The chemical problem at this site on a Pseudomonas DUF2388 domain-containing protein was a mixed surface of helices and loops, with hydrophobic side chains lying among charged and polar ones. Covering nonpolar surface generally pays, but any polar group stripped of its water along the way needs a new partner.

Target sequence: MITVDGMSDISGLKKRVYSVEEIEASRYYLASDGMLQAAYFTSALQRFRQESPDSELNDLAVAALISSQ

Starting nanobody: EVQLLESGGGEVQPGGSLRLSCAASGFTFSDYVMSWYRQAPGKQREWVSIILDSGTTHYAESVKGRFTISRDNAKNTLYLQMSSLRAEDTAVYYCARLTLDLDSIRGGRLSHYWGQGTLVTVKP

The two are predicted to dock like this:
């Protein structure tokens, strides 16, 4: 099954690629301006970088994108 | 058909200002994360700024404090207000729609839909 994008805009369903813990860790990273990096964010960031190695987003922008899921 | 059309580029003196626009069509603009990238001659494309569908913004360190990304969802338009321009800001600027592809085996793959670009030249 192939979907067009990660926001589920074709089906109208919102599906989380990242767990609640990863999203919360991303929010914590953002709130601390990158000073506090919990293990769940480290895991989420590593997965993002594996899937999107050429994205050029910095870690704060990645956290913002993950937290908007 | 998704279309992103940048405008507002041109020549400017150092310290000057420009406002770039990106007219979007073919999708529900307000639902998407949008971004600006730029590419100087002979260099890799680099990220400049991102604005979430919520309106939250983030910037590359090199432009923080000088550039402001914004969106007008009623006009389906993304903006980049550039000020205090420097020679190193000379580049083709690209509007991009960002999505995470749910088909990825391990997580979302970031996908871009690119505009055509608009040239900004900061003269000496």
């Amino acid at each position: 099954m192939i979907t067009v994008d990660g926001m589920s805009d074709i089906s109208g369903l919102k599906k989380r690629v990242y767990s609640v813990e990863e999203i919360e860790a991303s929010r914590y990273y953002l709130a601390s301006d990158g000073m506090l990096q919990a293990a769940y964010f480290t895991s989420a960031l590593q997965r993002f970088r594996q899937e999107s190695p050429d994205s050029e987003l910095n870690d704060l922008a990645v956290a913002a994108l993950i937290s908007s899921q | 058909e998704v279309q992103l059309l940048e405008s507002g580029g041109g020549e400017v003196q150092p310290g000057g200002s420009l406002r770039l626009s990106c007219a979007a069509s073919g999708f529900t603009f307000s639902d998407y994360v949008m971004s600006w990238y730029r590419q100087a001659p002979g260099k890799q494309r680099e990220w400049v700024s991102i604005i979430l569908d919520s309106g939250t913004t983030h910037y590359a360190e090199s432009v923080k404090g000088r550039f402001t990304i914004s969106r007008d969802n009623a006009k389906n338009t993304l903006y980049l207000q550039m000020s205090s321009l420097r020679a190193e800001d000379t580049a083709v600027y690209y509007c991009a729609r960002l999505t995470l592809d749910l088909d990825s085996i391990r997580g979302g793959r970031l996908s871009h839909y690119w505009g055509q670009g608009t040239l900004v030249t900061v003269k000496p």

The structures and every effect on binding below came from a computer model's judgment of the interface, and none was measured. Numbering runs sequentially along each chain, without an antibody scheme. Each variant was built on, and compared with, the best design so far, called the incumbent. All mutations were in the binder.

### Variant 1: Leu110→Gln

Leu110→Gln put a polar amide in place of a hydrophobic CDR3 side chain. The starting nanobody could not be placed reliably on the target, so none of its residues had assignable contacts. Predicted binding was essentially unchanged, and the mutation was not kept. Gln110 found no consistent partner on the target.

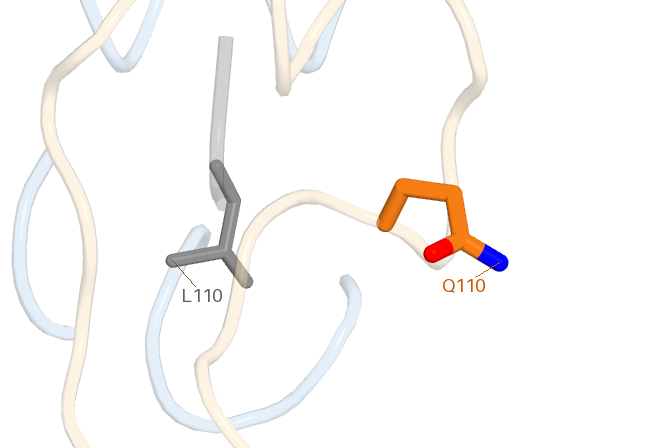
Leu110→Gln, with the old binder overlaid on the new pose, the old side chain gray and the new one orange; target residues, blue in these close-ups, are too distant to appear. Here and below, any dashes link polar atoms that lie close in one sampled model; only those that persist from model to model count as bonds in the text.

### Variant 2: His58→Asn

In CDR2, His58→Asn exchanged an imidazole ring for a smaller amide. The variant was predicted to bind more weakly and was dropped. Its placement remained uncertain, leaving no contacts to explain the loss.

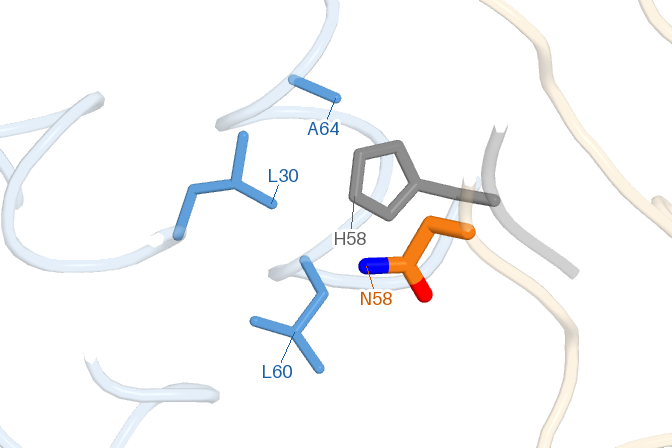
His58→Asn, with target Leu30, Leu60 and Ala64.

### Variant 3: Tyr32→Pro and Arg109→Phe

Tyr32→Pro constrained the CDR1 backbone, while Arg109→Phe traded a CDR3 charge for an aromatic ring. The prediction was for weaker binding, so the starting design stayed. With no dependable pose, neither mutation could be singled out.

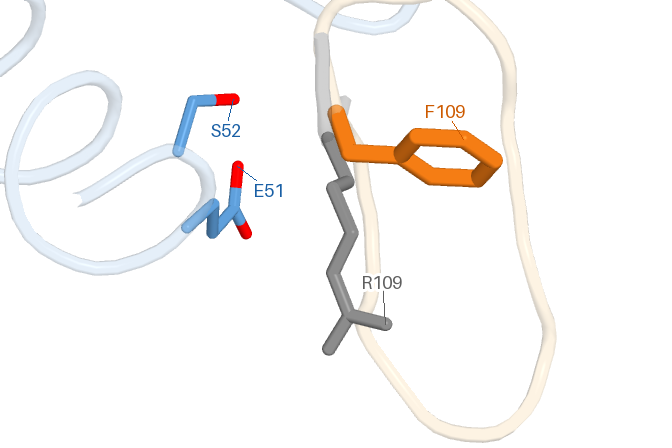
Arg109→Phe, with target Glu51 and Ser52.

### Variant 4: Leu100→Ser and Asp101→Glu

Within CDR3, Leu100→Ser removed hydrophobic bulk and Asp101→Glu lengthened an acidic side chain. This pair was predicted to bind more weakly and was discarded. The model again settled on no clear arrangement, so the cause stayed open.

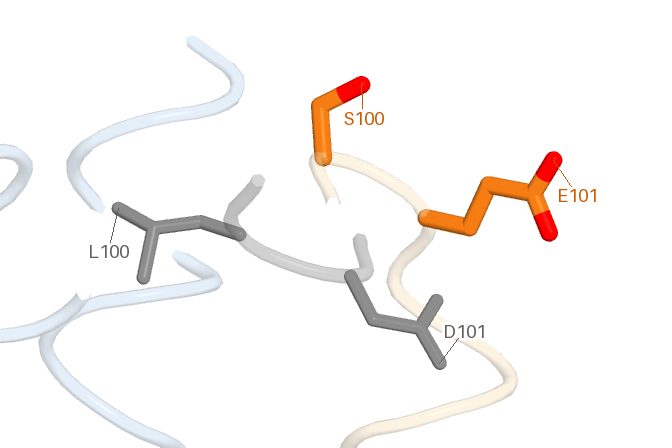
Leu100→Ser and Asp101→Glu, with the old binder overlaid on the new pose and no target residue near enough to draw.

### Variant 5: Tyr32→Trp and Thr99→Ser

Tyr32→Trp enlarged a CDR1 aromatic, and Thr99→Ser took a methyl group from CDR3. Modelled binding weakened, and neither was retained. The complex was too uncertain to support a structural explanation.

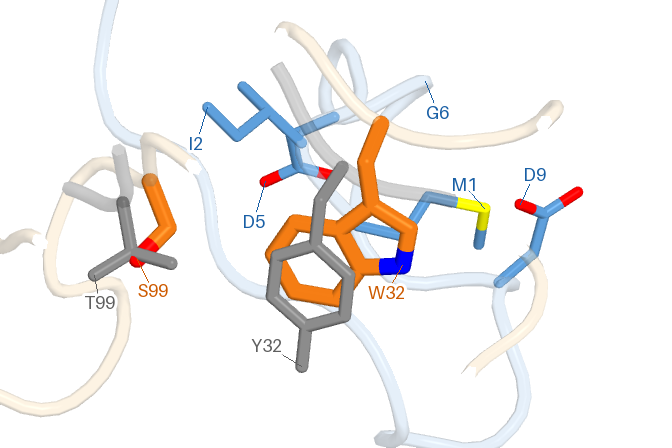
Tyr32→Trp and Thr99→Ser, with target Met1, Ile2, Asp5, Gly6 and Asp9.

### Variant 6: Val33→Phe and Asp103→Tyr

Two aromatic rings came in together, through Val33→Phe in CDR1 and Asp103→Tyr in CDR3. The variant was predicted to bind more weakly and was set aside. It had no trustworthy pose, and the result spoke only for the pair.

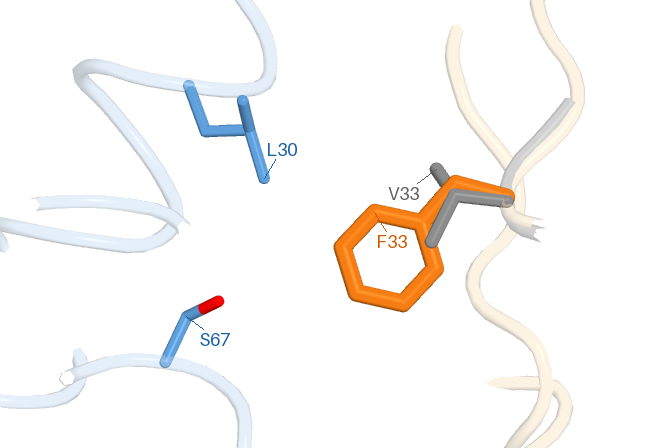
Val33→Phe, with target Leu30 and Ser67 and the old binder overlaid on the new pose.

### Variant 7: Val33→Leu

Val33→Leu alone added one carbon and moved the branch point away from the backbone. Weaker binding was predicted, and valine stayed. Both larger residues had now appeared in losing variants, which might reflect limited room, although no reliable contacts backed that inference.

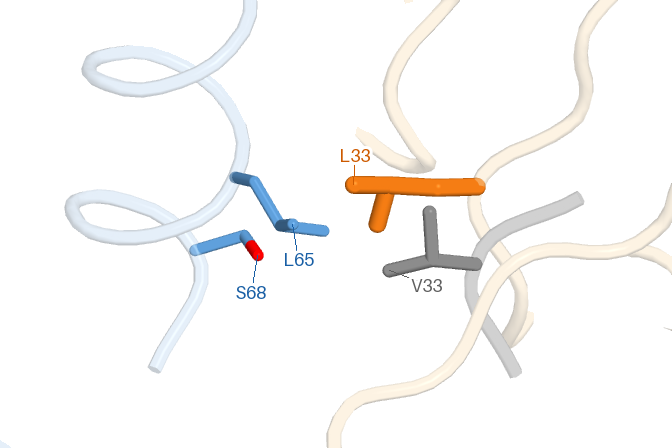
Val33→Leu, with target Leu65 and Ser68.

### Variant 8: Leu52→Met and Arg106→Tyr

Leu52→Met made a CDR2 side chain more flexible, and Arg106→Tyr removed a positive charge from CDR3. The result was predicted to bind more weakly and was not carried forward. Its docking was unresolved, as was the reason.

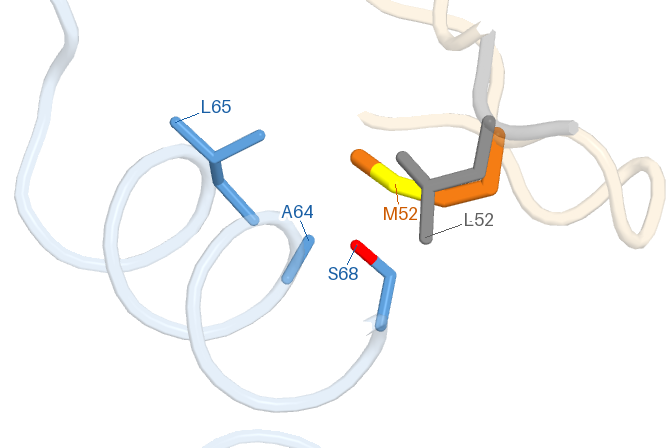
Leu52→Met, with target Ala64, Leu65 and Ser68.

### Variant 9: Tyr32→Arg and Gly107→Arg

Tyr32→Arg and Gly107→Arg added positive charge to CDR1 and CDR3. Computed binding was weaker, leaving the incumbent in place, and no credible pose emerged. Every replacement of Tyr32 had come with another mutation, so the tyrosine's own importance was not established.

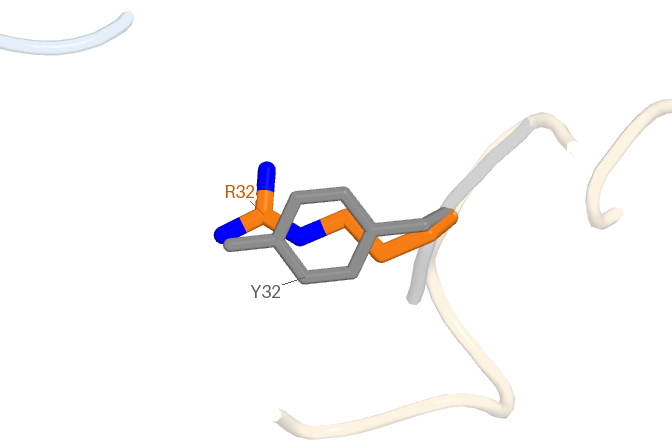
Tyr32→Arg, with the old binder overlaid on the new pose and no target residue within drawing range.

### Variant 10: Arg109→Leu

Arg109→Leu replaced a long cationic side chain with a shorter nonpolar one. This variant was predicted to bind more weakly and was rejected. Its geometry was too doubtful to show why, but here the loss could be assigned to position 109 alone.

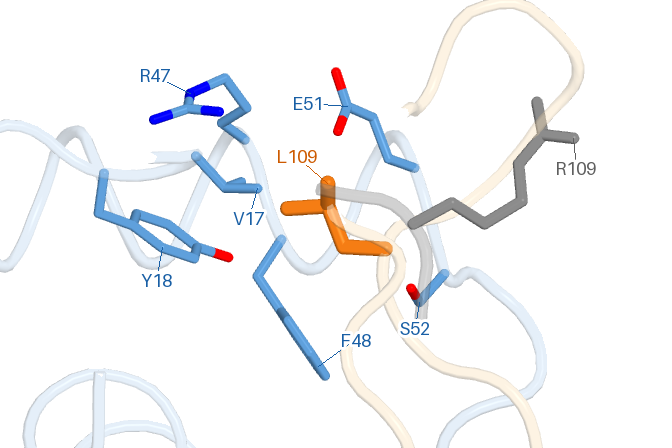
Arg109→Leu, with target Val17, Tyr18, Arg47, Phe48, Glu51 and Ser52.

### Variant 11: Thr56→Ser and Leu102→Tyr

Thr56→Ser trimmed a CDR2 residue, while Leu102→Tyr placed a phenol ring in CDR3. Neither original residue had defined contacts. The variant was predicted to bind more tightly and became the incumbent.

The nanobody now had an interpretable pose, in which Tyr102 rested against target Lys14 and Lys15 and Ser56 made no lasting contact. Tyrosine can lie along the methylene groups of lysine while keeping its hydroxyl in water. That made it the more plausible contributor, though the two mutations were never separated.

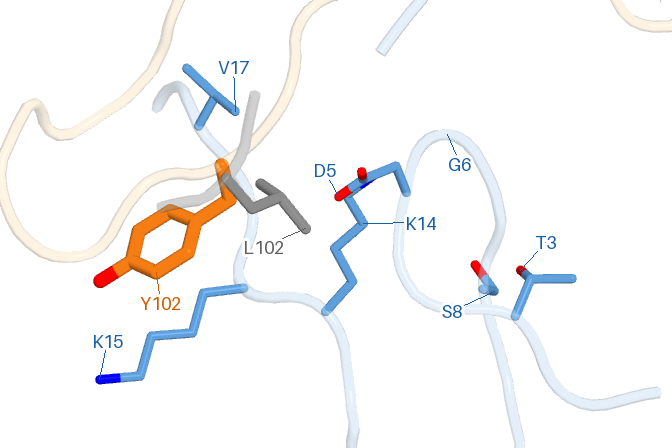
Leu102→Tyr, with target residues including Lys14, Lys15 and Val17.

### Variant 12: His58→Trp and Leu100→Ile

His58→Trp enlarged a CDR2 ring that lay against target Leu30 and Ala64. Leu100→Ile reshaped a CDR3 residue touching target Tyr18, Phe48, Leu65 and Gln69. Tighter binding was predicted, and both mutations were carried forward.

Trp58 kept the histidine's partners. Ile100 retained target Leu65 and Gln69, and met Val17 in place of Tyr18 and Phe48. A broad indole probably covered the nonpolar helical surface better, which would also fit the loss with the smaller asparagine in variant 2. The isoleucine's altered fit could equally have contributed.

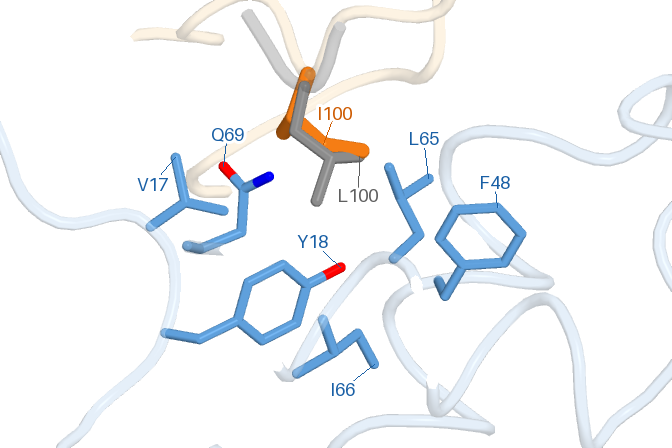
Leu100→Ile, with target Val17, Tyr18, Phe48, Leu65, Ile66 and Gln69.

### Variant 13: Leu98→Phe and Arg109→Gln

Leu98→Phe enlarged a CDR3 residue that had no stable target contact at this stage. Arg109→Gln replaced one that hydrogen-bonded to the backbone of target Glu51. The variant was predicted to bind far more weakly, and the incumbent stood.

The model could no longer place the binder with confidence. Losing arginine's reach and charge was a reasonable suspect, given variants 3 and 10, but the bulkier Phe98 might also have disturbed the loop.

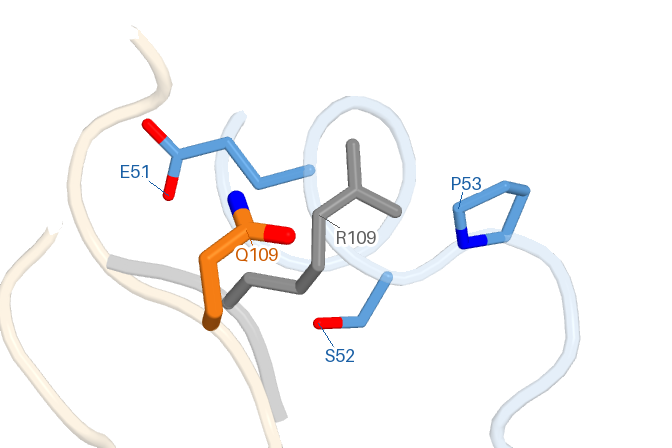
Arg109→Gln, with target Glu51, Ser52 and Pro53.

### Variant 14: Asp103→Tyr

Asp103→Tyr, this time alone, replaced a CDR3 carboxylate that had no regular partner on the target. The design was predicted to bind far more tightly and took over as incumbent.

Tyr103 both leaned on target Glu51 and hydrogen-bonded to it. Elsewhere, binder Arg106 gained a salt bridge to target Glu22 and a backbone hydrogen bond to target Arg47, despite coming close to that residue's like charge. Exchanging an acid for a neutral hydrogen-bond donor probably let the loop settle beside Glu51. The same mutation had been part of losing variant 6, where either Val33→Phe or the earlier background may have masked its value.

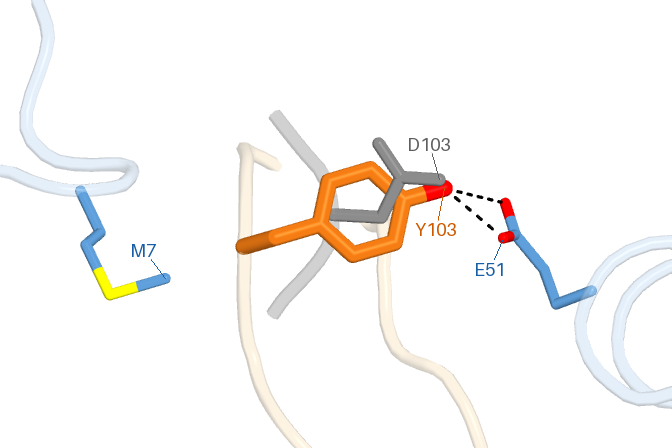
Asp103→Tyr, with target Met7 and Glu51.

### Variant 15: Ile105→Lys and Gly107→Tyr

Ile105→Lys added a charge at a CDR3 position with no persistent target contact. Gly107→Tyr added a ring where glycine only grazed target Val17 and Glu51. Predicted binding was much weaker, and both were discarded.

Lys105 found no partner. Tyr107 lay against target Glu51, but Tyr103 lost its packing there, and Arg106 lost its salt bridge to target Glu22 along with its proximity to the charge of Arg47. The new ring may have competed with Tyr103, or the loop may have needed glycine's flexibility. An effect of the lysine could not be excluded.

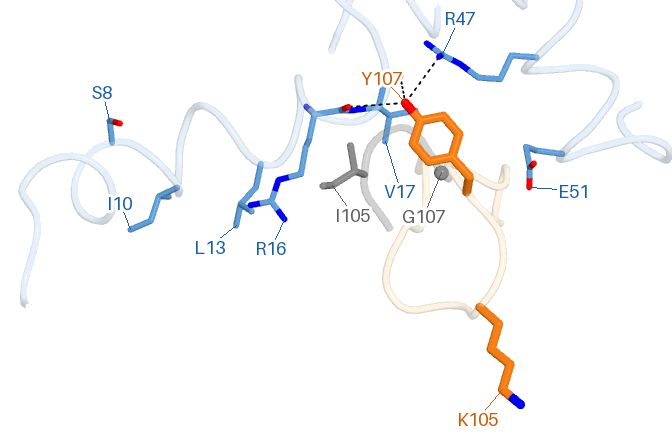
Gly107→Tyr and Ile105→Lys, with target residues including Arg16, Val17, Arg47 and Glu51.

### Variant 16: Arg106→Gln and Gly107→Tyr

Arg106→Gln neutralized the residue that paired with target Glu22 and made a backbone hydrogen bond to target Arg47. Gly107→Tyr again replaced the glycine that skimmed target Val17 and Glu51. This combination was predicted to bind far more weakly and was not adopted.

Gln106 held no steady contact, and Tyr107 only brushed target Val17, Arg47 and Glu51. Binder Trp47 gained packing against target Glu56, but binder Tyr37 lost its hydrogen bond to target Ser55, and Leu110 its packing there. Any relief from repulsion near Arg47 apparently failed to offset these losses. Both Tyr107 variants lacked the Glu22 salt bridge, though neither isolated the glycine's role.

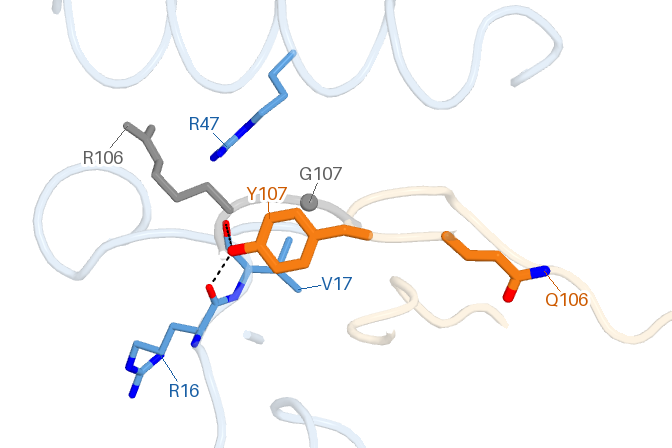
Arg106→Gln and Gly107→Tyr, with target Arg16, Val17 and Arg47 and the old binder overlaid on the new pose.

### The resulting design

Variant 14 was the best overall, carrying Thr56→Ser, His58→Trp, Leu100→Ile, Leu102→Tyr and Asp103→Tyr. It was predicted to bind far more tightly than the start, with moderate confidence in the modelled interface.

Final sequence: EVQLLESGGGEVQPGGSLRLSCAASGFTFSDYVMSWYRQAPGKQREWVSIILDSGSTWYAESVKGRFTISRDNAKNTLYLQMSSLRAEDTAVYYCARLTIDYYSIRGGRLSHYWGQGTLVTVKP

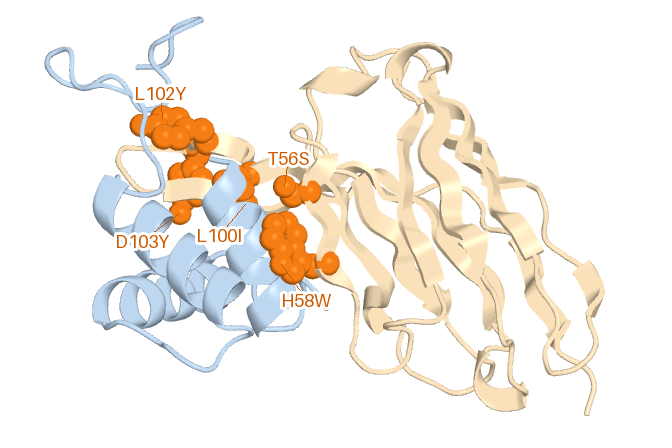
The whole final complex, with the target pale blue, the binder pale orange and side chains that differ from the start as orange spheres.

The predictions favored hydrophobic coverage of the target's helices and adjoining loops. Binder Trp58 covered Leu30 and Ala64, while Ile100 reached Val17, Phe48, Leu65 and Gln69 in the final model. Binder Val33, Leu52, Leu98 and framework Trp47 filled in against the target stretch from Leu57 to Ser68, and Tyr102 lay against target Lys15 and Val17.

Around that patch, they favored hydrogen-bond donors and positive charges facing the target's acids. The clearest single gain was tyrosine at binder position 103, beside target Glu51. Binder Arg109 engaged the same glutamate through a salt bridge and a hydrogen bond to its backbone, and Arg106 paired with target Glu22. Binder Tyr37 and His112 hydrogen-bonded to the backbone of target Ser55, with Leu110 packed alongside.

The predictions argued against leucine at binder positions 33 and 109, asparagine at 58 and aspartate at 103. On the less direct evidence of paired mutations, they also disfavored giving up Arg106 or putting a bulky residue in place of Gly107.